A tryptophan, with its broad, flat indole ring, sits on a β-strand of our target, the [ribosomal protein bS18]-alanine N-acetyltransferase from Bacillota. The binder is a helical miniprotein of 73 residues.

Target: MTNDKENLTLRACSINNLSHLLRIENRCFDNPWTINMLVSEILNQDTHFLCLCKDDEMVGYISLWLVLDNANINNLAIDKPFQNSGYGSYLLNKSIEALKTKNIKEVTLEVRQSNEAALKLYKANGFDIIGVRKDYYIKPTEHAYIMSKRI

Starting binder: MSKKEKLKKLRKRMYKLLDKIEKVFEKKGIDDPWSRNLIRYYREFIEEAAKYKKKLERKERYMKIVLKLFENE

Here is the predicted structure of the unmutated complex.
Amino acid sequence: MTNDKENLTLRACSINNLSHLLRIENRCFDNPWTINMLVSEILNQDTHFLCLCKDDEMVGYISLWLVLDNANINNLAIDKPFQNSGYGSYLLNKSIEALKTKNIKEVTLEVRQSNEAALKLYKANGFDIIGVRKDYYIKPTEHAYIMSKRI
Amino acid sequence: MSKKEKLKKLRKRMYKLLDKIEKVFEKKGIDDPWSRNLIRYYREFIEEAAKYKKKLERKERYMKIVLKLFENE
């Protein structure tokens, strides 16, 4: 268990990662981000788009948009083979720790109200529900919880 | 031109760029959460611009990249 995390690297996603990112998007989401959305996230220096790899195999990724002193988690994915093994919490906590040099005071996100796994993940990592954004999601239409963690 | 007038002109230019991005999204039927957040974040950032002139100039550059990515495919 403890040795499973020794060969993990967290680094900025790049164009070289694009095919792997798109594959994981398609496996993890019914409405995956498009290639242009991924390219936009890679090129934007105010976005922290971080890839988690285990022995050169992509485990997952997180995209955070940094606006003023706030970071919003716009996407968080763990590839199917690595789900339910603690990698989501690891990626979330490591990406937030990397924000310490950026003078960020709060991390926010939106999540489908029906996404029980994500809600459990975020609550276990210190996020609280602070609001609702009506009809935020499409295909199907669904409200989002807005969640926040002060850091 | 004063620093205040230069900032007003920059913000006006960025609002026009944001309008172009919104029109491209509308024309191509792009209305997912990612695109909605992008428009909202850009608008909020431009409105709070007085504190953040250097960050505005950097953000304007990225807004142009977004426009080109979605305008030309």
């Amino acid at each position: 268990m403890t040795n499973d995390k020794e060969n993990l690297t967290l680094r900025a996603c790049s164009i070289n990662n694009l095919s792997h990112l798109l594959r994981i998007e398609n496996r993890c989401f019914d409405n995956p981000w498009t290639i242009n959305m991924l390219v936009s996230e890679i090129l934007n220096q105010d976005t922290h788009f971080l890839c988690l790899c285990k022995d050169d195999e992509m485990v997952g990724y997180i995209s955070l948009w940094l606006v003023l002193d706030n970071a919003n988690i716009n996407n968080l994915a763990i590839d199917k083979p690595f789900q339910n093994s603690g990698y989501g919490s690891y990626l979330l906590n490591k990406s937030i720790e990397a924000l310490k040099t950026k003078n960020i005071k709060e991390v926010t996100l939106e999540v489908r109200q029906s996404n029980e796994a994500a809600l459990k993940l975020y609550k276990a990592n210190g996020f609280d529900i602070i609001g609702v954004r009506k009809d935020y999601y499409i295909k199907p239409t669904e409200h989002a919880y807005i969640m926040s963690k002060r850091i | 031109m004063s620093k205040k007038e230069k900032l007003k002109k920059l913000r006006k230019r960025m609002y026009k760029l944001l309008d172009k991005i919104e029109k491209v999204f509308e024309k191509k039927g792009i209305d997912d959460p990612w695109s909605r957040n992008l428009i909202r974040y850009y608008r909020e950032f431009i409105e709070e611009a007085a504190k953040y002139k250097k960050k505005l100039e950097r953000k304007e550059r990225y807004m142009k990249i977004v426009l080109k990515l979605f305008e030309n495919e």

All structures and binding outcomes here come from prediction, and none has been measured. Each step mutates the template, meaning the best binder so far. The starting binder has no reliably modelled placement on the target, so its residues have no contacts we can assign.

We begin in the binder's second helix, changing tryptophan 34 to histidine. Put simply, the mutation is predicted to make the binder stick less tightly. The smaller, more polar ring brings no settled placement, so contacts cannot tell us why.

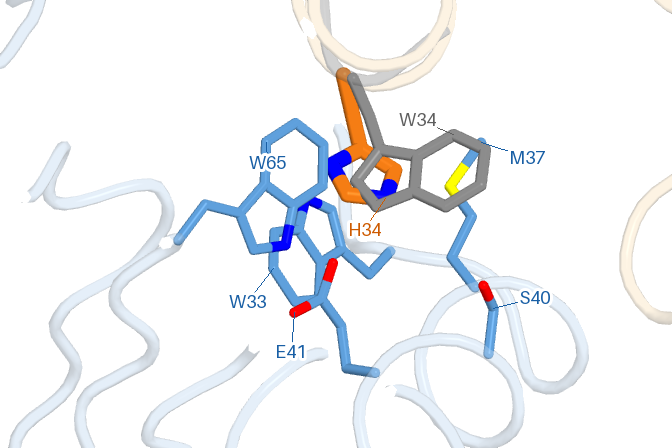
Tryptophan 34 to histidine near target Trp33, Met37 and Trp65, with the old side chain gray, the new one orange and target residues blue. In every panel, a dashed line is a polar contact in that particular model; some don't hold up in repeat predictions, and the text doesn't count them.

The next step pairs tryptophan 34 to leucine with arginine 36 to methionine in the same helix. The pair is expected to bind worse. The placement stays uncertain, and the lost ring cannot be separated from the lost charge.

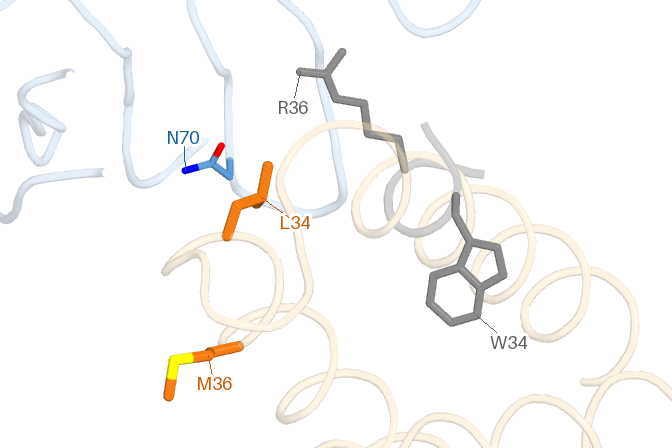
Tryptophan 34 to leucine and arginine 36 to methionine near target Asn70, with the old binder laid onto the new pose.

In the third helix, phenylalanine 70 to tyrosine adds a hydroxyl. Against the template, predicted binding is weaker, again with no trustworthy interface to explain it.

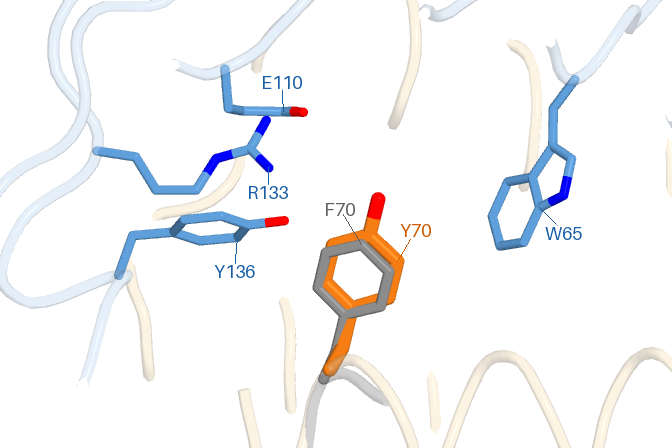
Phenylalanine 70 to tyrosine near target Trp65, Glu110, Arg133 and Tyr136, with the old binder laid onto the new pose.

Asparagine 37 to threonine replaces an amide in the second helix with a β-branched alcohol. The modelled binder holds less tightly and remains unplaced. Threonine's shorter reach may matter, but that is a guess.

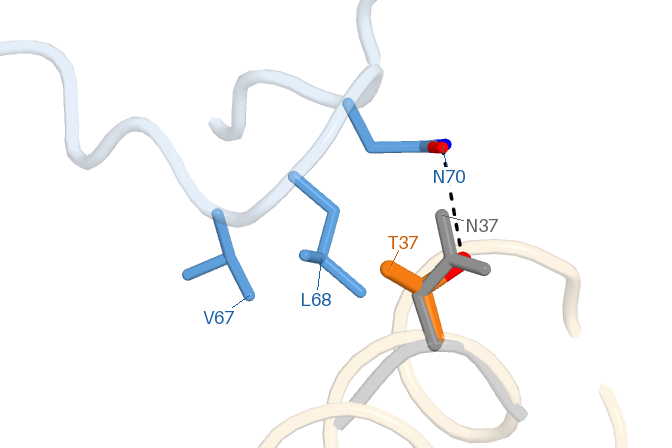
Asparagine 37 to threonine near target Val67, Leu68 and Asn70, with the old binder laid onto the new pose.

Aspartate 31 to glutamate, in a loop, comes together with leucine 69 to proline, in the third helix. The computed binding is worse, with no dependable pose. Proline can disrupt a helix, though neither mutation is tested alone.

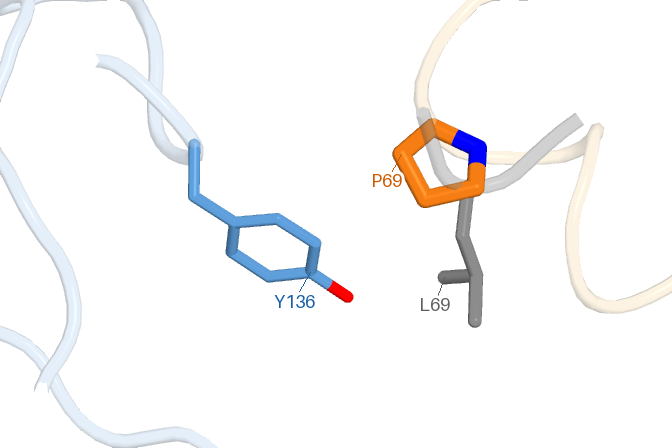
Leucine 69 to proline near target Tyr136, with the old binder laid onto the new pose.

Arginine 36 to methionine now appears by itself. Compared with the template, the prediction is weaker. The binder is still unplaced, but this mutation is evidently unfavorable even with its own Trp34 intact.

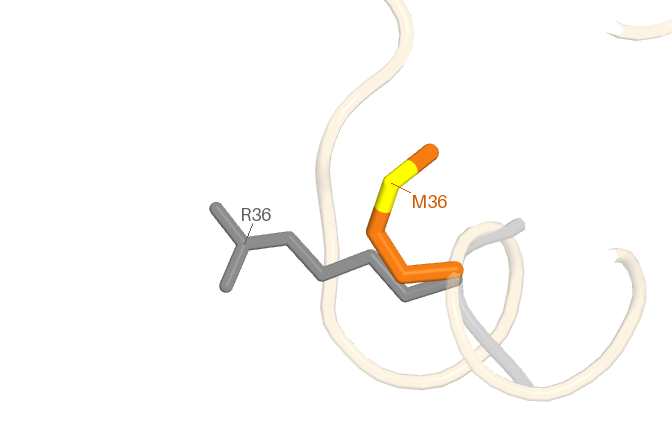
Arginine 36 to methionine, with the old binder laid onto the new pose and no target residue close enough to draw.

Leucine 69 to glutamate puts a charge in place of a hydrocarbon side chain. This binder is predicted to stick less tightly. The position may prefer something nonpolar, although there is no credible pose to check.

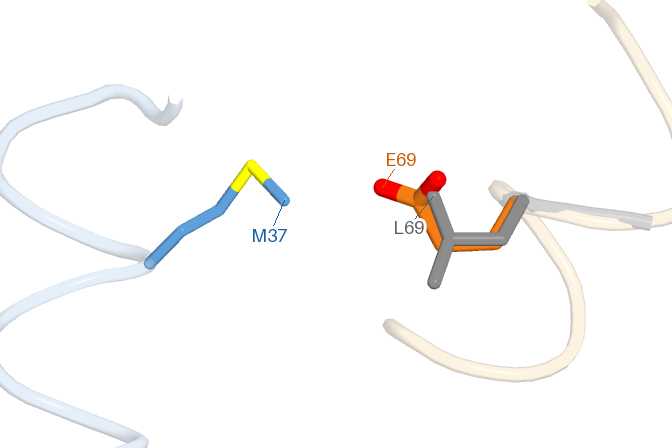
Leucine 69 to glutamate near target Met37, with the old binder laid onto the new pose.

Aspartate 32 to glycine removes a side chain from the loop before the second helix. The mutation is predicted to improve binding, and it becomes part of the template. The binder now has a defined placement, with Gly32 just grazing target Ile138. So faint a contact explains little; a freer backbone or one less negative charge may help the neighboring helix settle.

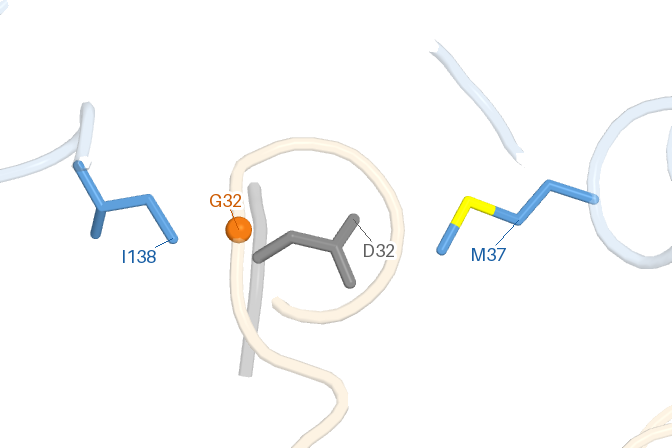
Aspartate 32 to glycine beside target Met37 and Ile138.

Next come arginine 40 to tyrosine and tyrosine 41 to leucine. The binder's Arg40 forms a salt bridge with target Glu110, despite the like charge of target Arg133 nearby. Its Tyr41 rests against target Trp65 and Asn72 and hydrogen-bonds to the latter. Set against the template, the pair is computed to be weaker. The defined placement disappears, plausibly because a charge pair and an aromatic contact are given up together.

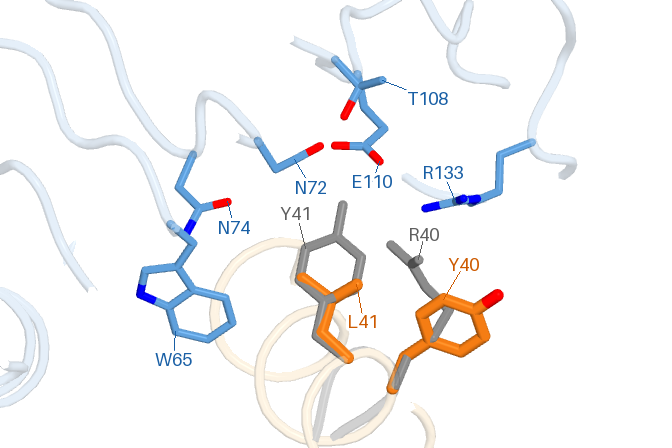
Arginine 40 to tyrosine and tyrosine 41 to leucine, with target Trp65, Asn72, Glu110 and Arg133.

The following step combines tryptophan 34 to glutamine with leucine 69 to valine. The binder's Trp34 lies against target Trp33, Met37 and Ser40 and hydrogen-bonds to Glu41. Its Leu69 touches target Val39 and Ser40 and makes a backbone hydrogen bond with Asn36. In short, the predicted grip is far looser. No reliable pose survives. Both replacements are smaller, so lost coverage of this target helix is a likely cause, though we cannot divide the blame.

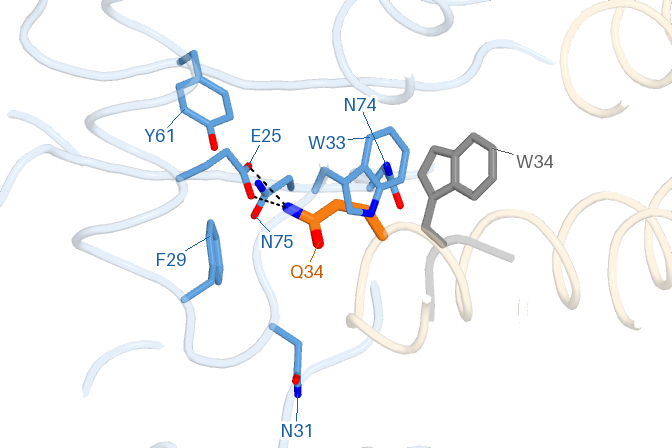
Tryptophan 34 to glutamine, with target residues including Phe29, Trp33, Tyr61 and Asn74.

Serine 35 to histidine changes a second-helix residue that has no lasting contact with the target. The binder is expected to bind about the same, and the template stays. His35 reaches target Met37, but that added contact seems to be worth little.

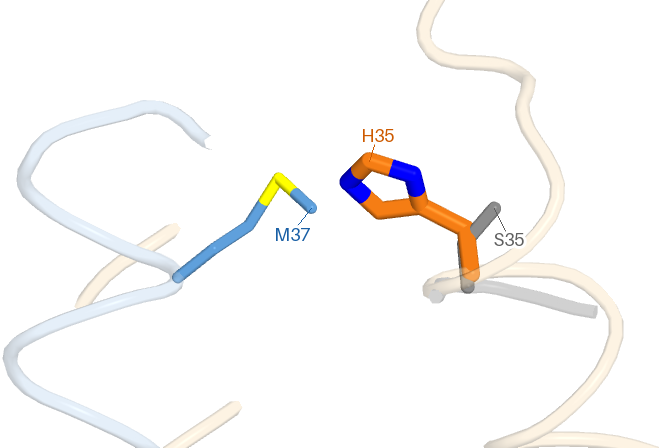
Serine 35 to histidine beside target Met37.

Now we change arginine 36 to glutamine and asparagine 37 to glutamate. The binder's Arg36 hydrogen-bonds to the backbone of target Asp135. Its Asn37 nestles against target Trp65 and Tyr136 and hydrogen-bonds to Asn74 and Tyr136. Relative to the template, predicted binding is far weaker, and the placement becomes uncertain. Glutamate cannot donate hydrogen bonds as an amide does, and it would bring negative charge near target Glu110 just as a positive charge is removed. Either mutation could contribute, since both positions also fared worse when changed singly in the starting binder.

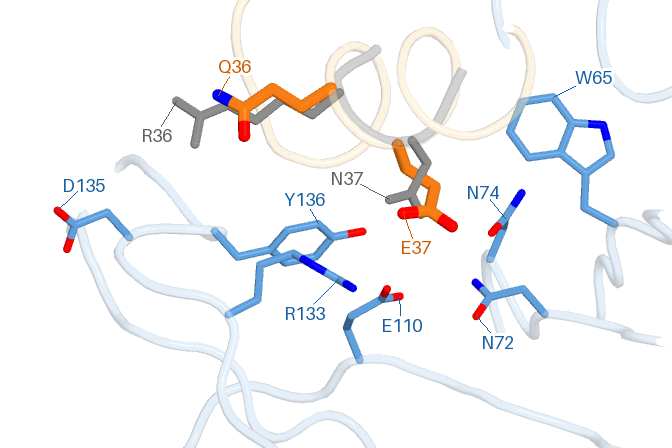
Arginine 36 to glutamine and asparagine 37 to glutamate near target Trp65, Asn74, Glu110, Asp135 and Tyr136, with the variant laid onto the earlier pose.

Leucine 38 to methionine is paired with valine 66 to phenylalanine. The binder's Leu38 leans on target Trp65, while its Val66, in the third helix, only brushes target Ser40. The modelled binder sticks about as tightly as before, and neither mutation is kept. Met38 preserves the contact with target Trp65, and Phe66 meets target Ser40 more fully. Elsewhere, binder Asn37 gains a hydrogen bond to target Glu110, while binder Tyr62 leaves target Ser40 and binder Leu69 loses its backbone hydrogen bond. The gains and losses may cancel.

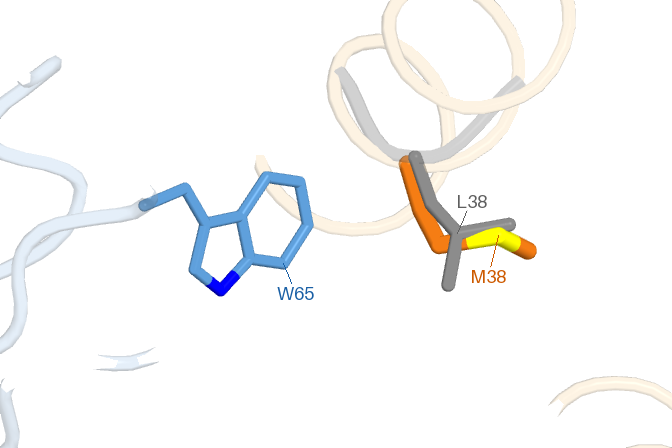
Leucine 38 to methionine beside target Trp65.

Glutamate 48 to lysine reverses a charge late in the second helix, where the glutamate makes only glancing contact with target Leu68. The mutation is predicted to make binding far better, and it joins the template. Lys48 lies against target Val67 and Leu68. Binder Lys59 also reaches target Asp46, although binder Trp34 leaves target Ser40. Lysine's longer hydrocarbon stem probably suits the nonpolar pair. Its charge may suit this rather acidic face too, but it forms no salt bridge itself.

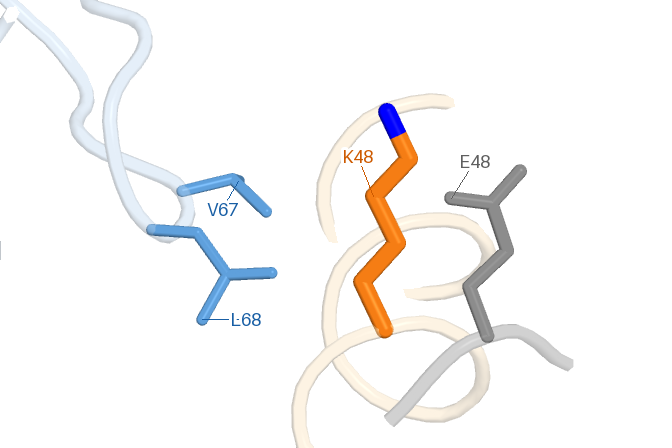
Glutamate 48 to lysine beside target Val67 and Leu68.

Glycine 32 to aspartate restores the original loop residue, alongside tyrosine 42 to leucine. The glycine skims target Ile138, and the tyrosine has no persistent target contact. Against the template, the prediction is equivalent, so we carry neither forward. Asp32 lightly touches target Met37 and Ile138, and Leu42 stays out of the interface. Binder Tyr41 trades a hydrogen bond to the backbone of target Leu66 for one to target Asn44. Glycine is therefore dispensable in this setting, perhaps because Lys48 now steadies the complex or because Leu42 compensates.

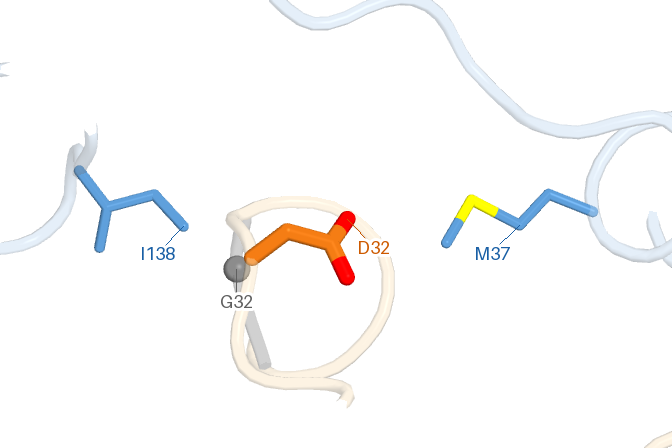
Glycine 32 to aspartate beside target Met37 and Ile138.

Lysine 27 to glutamate, in the first helix, comes with leucine 38 to lysine. The binder's Lys27 has no regular partner on the target, and its Leu38 rests on target Trp65. Put simply, the pair is predicted to stick more tightly, and both enter the template. Glu27 remains out of contact. Lys38 still lies against target Trp65 and adds a salt bridge to target Glu41, while binder Arg40 settles against target Arg133. The salt bridge is an attractive explanation, since methionine offered only the nonpolar contact, but no variant isolates it.

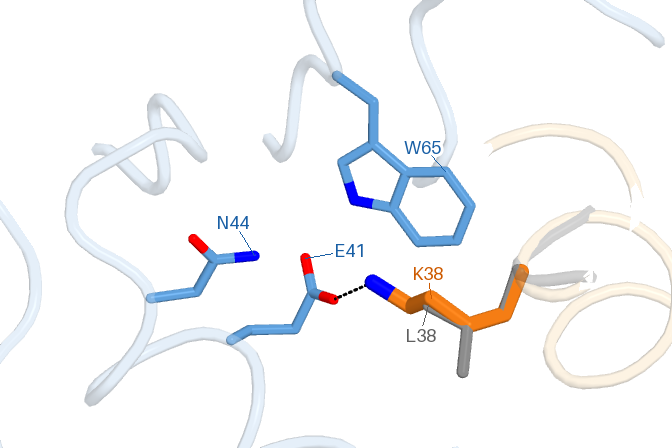
Leucine 38 to lysine with target Glu41, Asn44 and Trp65.

Leucine 69 to isoleucine reshapes the residue that touches target Val39 and Ser40 and makes the backbone hydrogen bond with target Asn36. Expected binding is essentially no different, and leucine stays. Ile69 sits against target Asn36 and Ser40 without that hydrogen bond, suggesting that a similar nonpolar bulk is enough here.

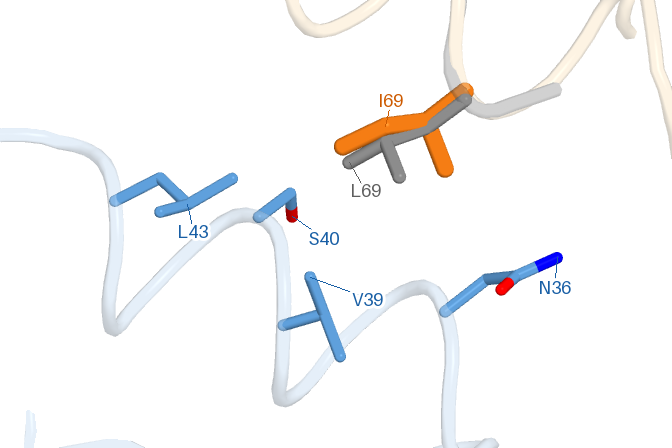
Leucine 69 to isoleucine with target Asn36, Val39, Ser40 and Leu43.

Glutamate 44 to tyrosine puts a ring on the second helix where the glutamate scarcely reaches target Val67. Compared with the template, computed binding is weaker, and the mutation is dropped. Tyr44 does cover target Val67 and Leu68, but binder Lys48 loses its contact with Val67. Binder Asn37 and Tyr41 also lose their hydrogen bonds to target Asn74 and the Leu66 backbone, respectively. The ring probably crowds a patch already in use and nudges the helix.

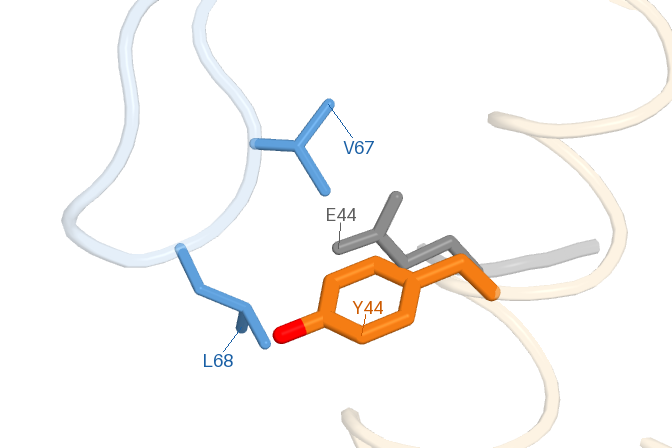
Glutamate 44 to tyrosine beside target Val67 and Leu68.

The best design overall carries aspartate 32 to glycine, glutamate 48 to lysine, lysine 27 to glutamate and leucine 38 to lysine. It is predicted to bind far better than the starting binder, with a confidently modelled interface.

Final binder: MSKKEKLKKLRKRMYKLLDKIEKVFEEKGIDGPWSRNKIRYYREFIEKAAKYKKKLERKERYMKIVLKLFENE

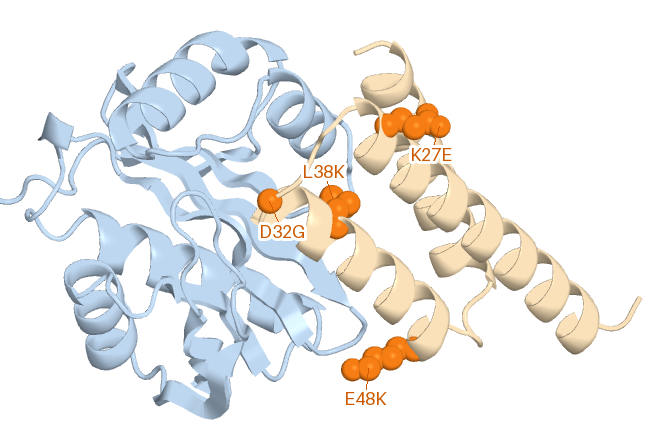
The final complex, with the target pale blue, the binder pale orange and side chains that differ from the start as orange spheres.

For this target, the predictions favor a helix that surrounds its Trp65, using a large aromatic at binder position 34, a small amide at 37, a long side chain at 38 and tyrosine at 41. The amide also hydrogen-bonds to target Asn74 and Tyr136. Positive residues with hydrocarbon stems suit the surroundings: binder Lys38 pairs with target Glu41, Arg36 reaches the backbone of target Asp135, and Lys48 joins Phe45 against target Val67. The third helix supplies Arg58 and Lys59 for target Asp46, Tyr62 for target residues 43 to 45, and a leucine or isoleucine at 69, with Phe70 beside it, for the target helix bearing Asn36.

The same predictions argue against shrinking binder Trp34, replacing Arg36 or Asn37, or changing Arg40 and Tyr41 together. They also disfavor glutamate at 48 or 69 and tyrosine at 44 or 70. An added contact appears to be worth little if it displaces the ones already there.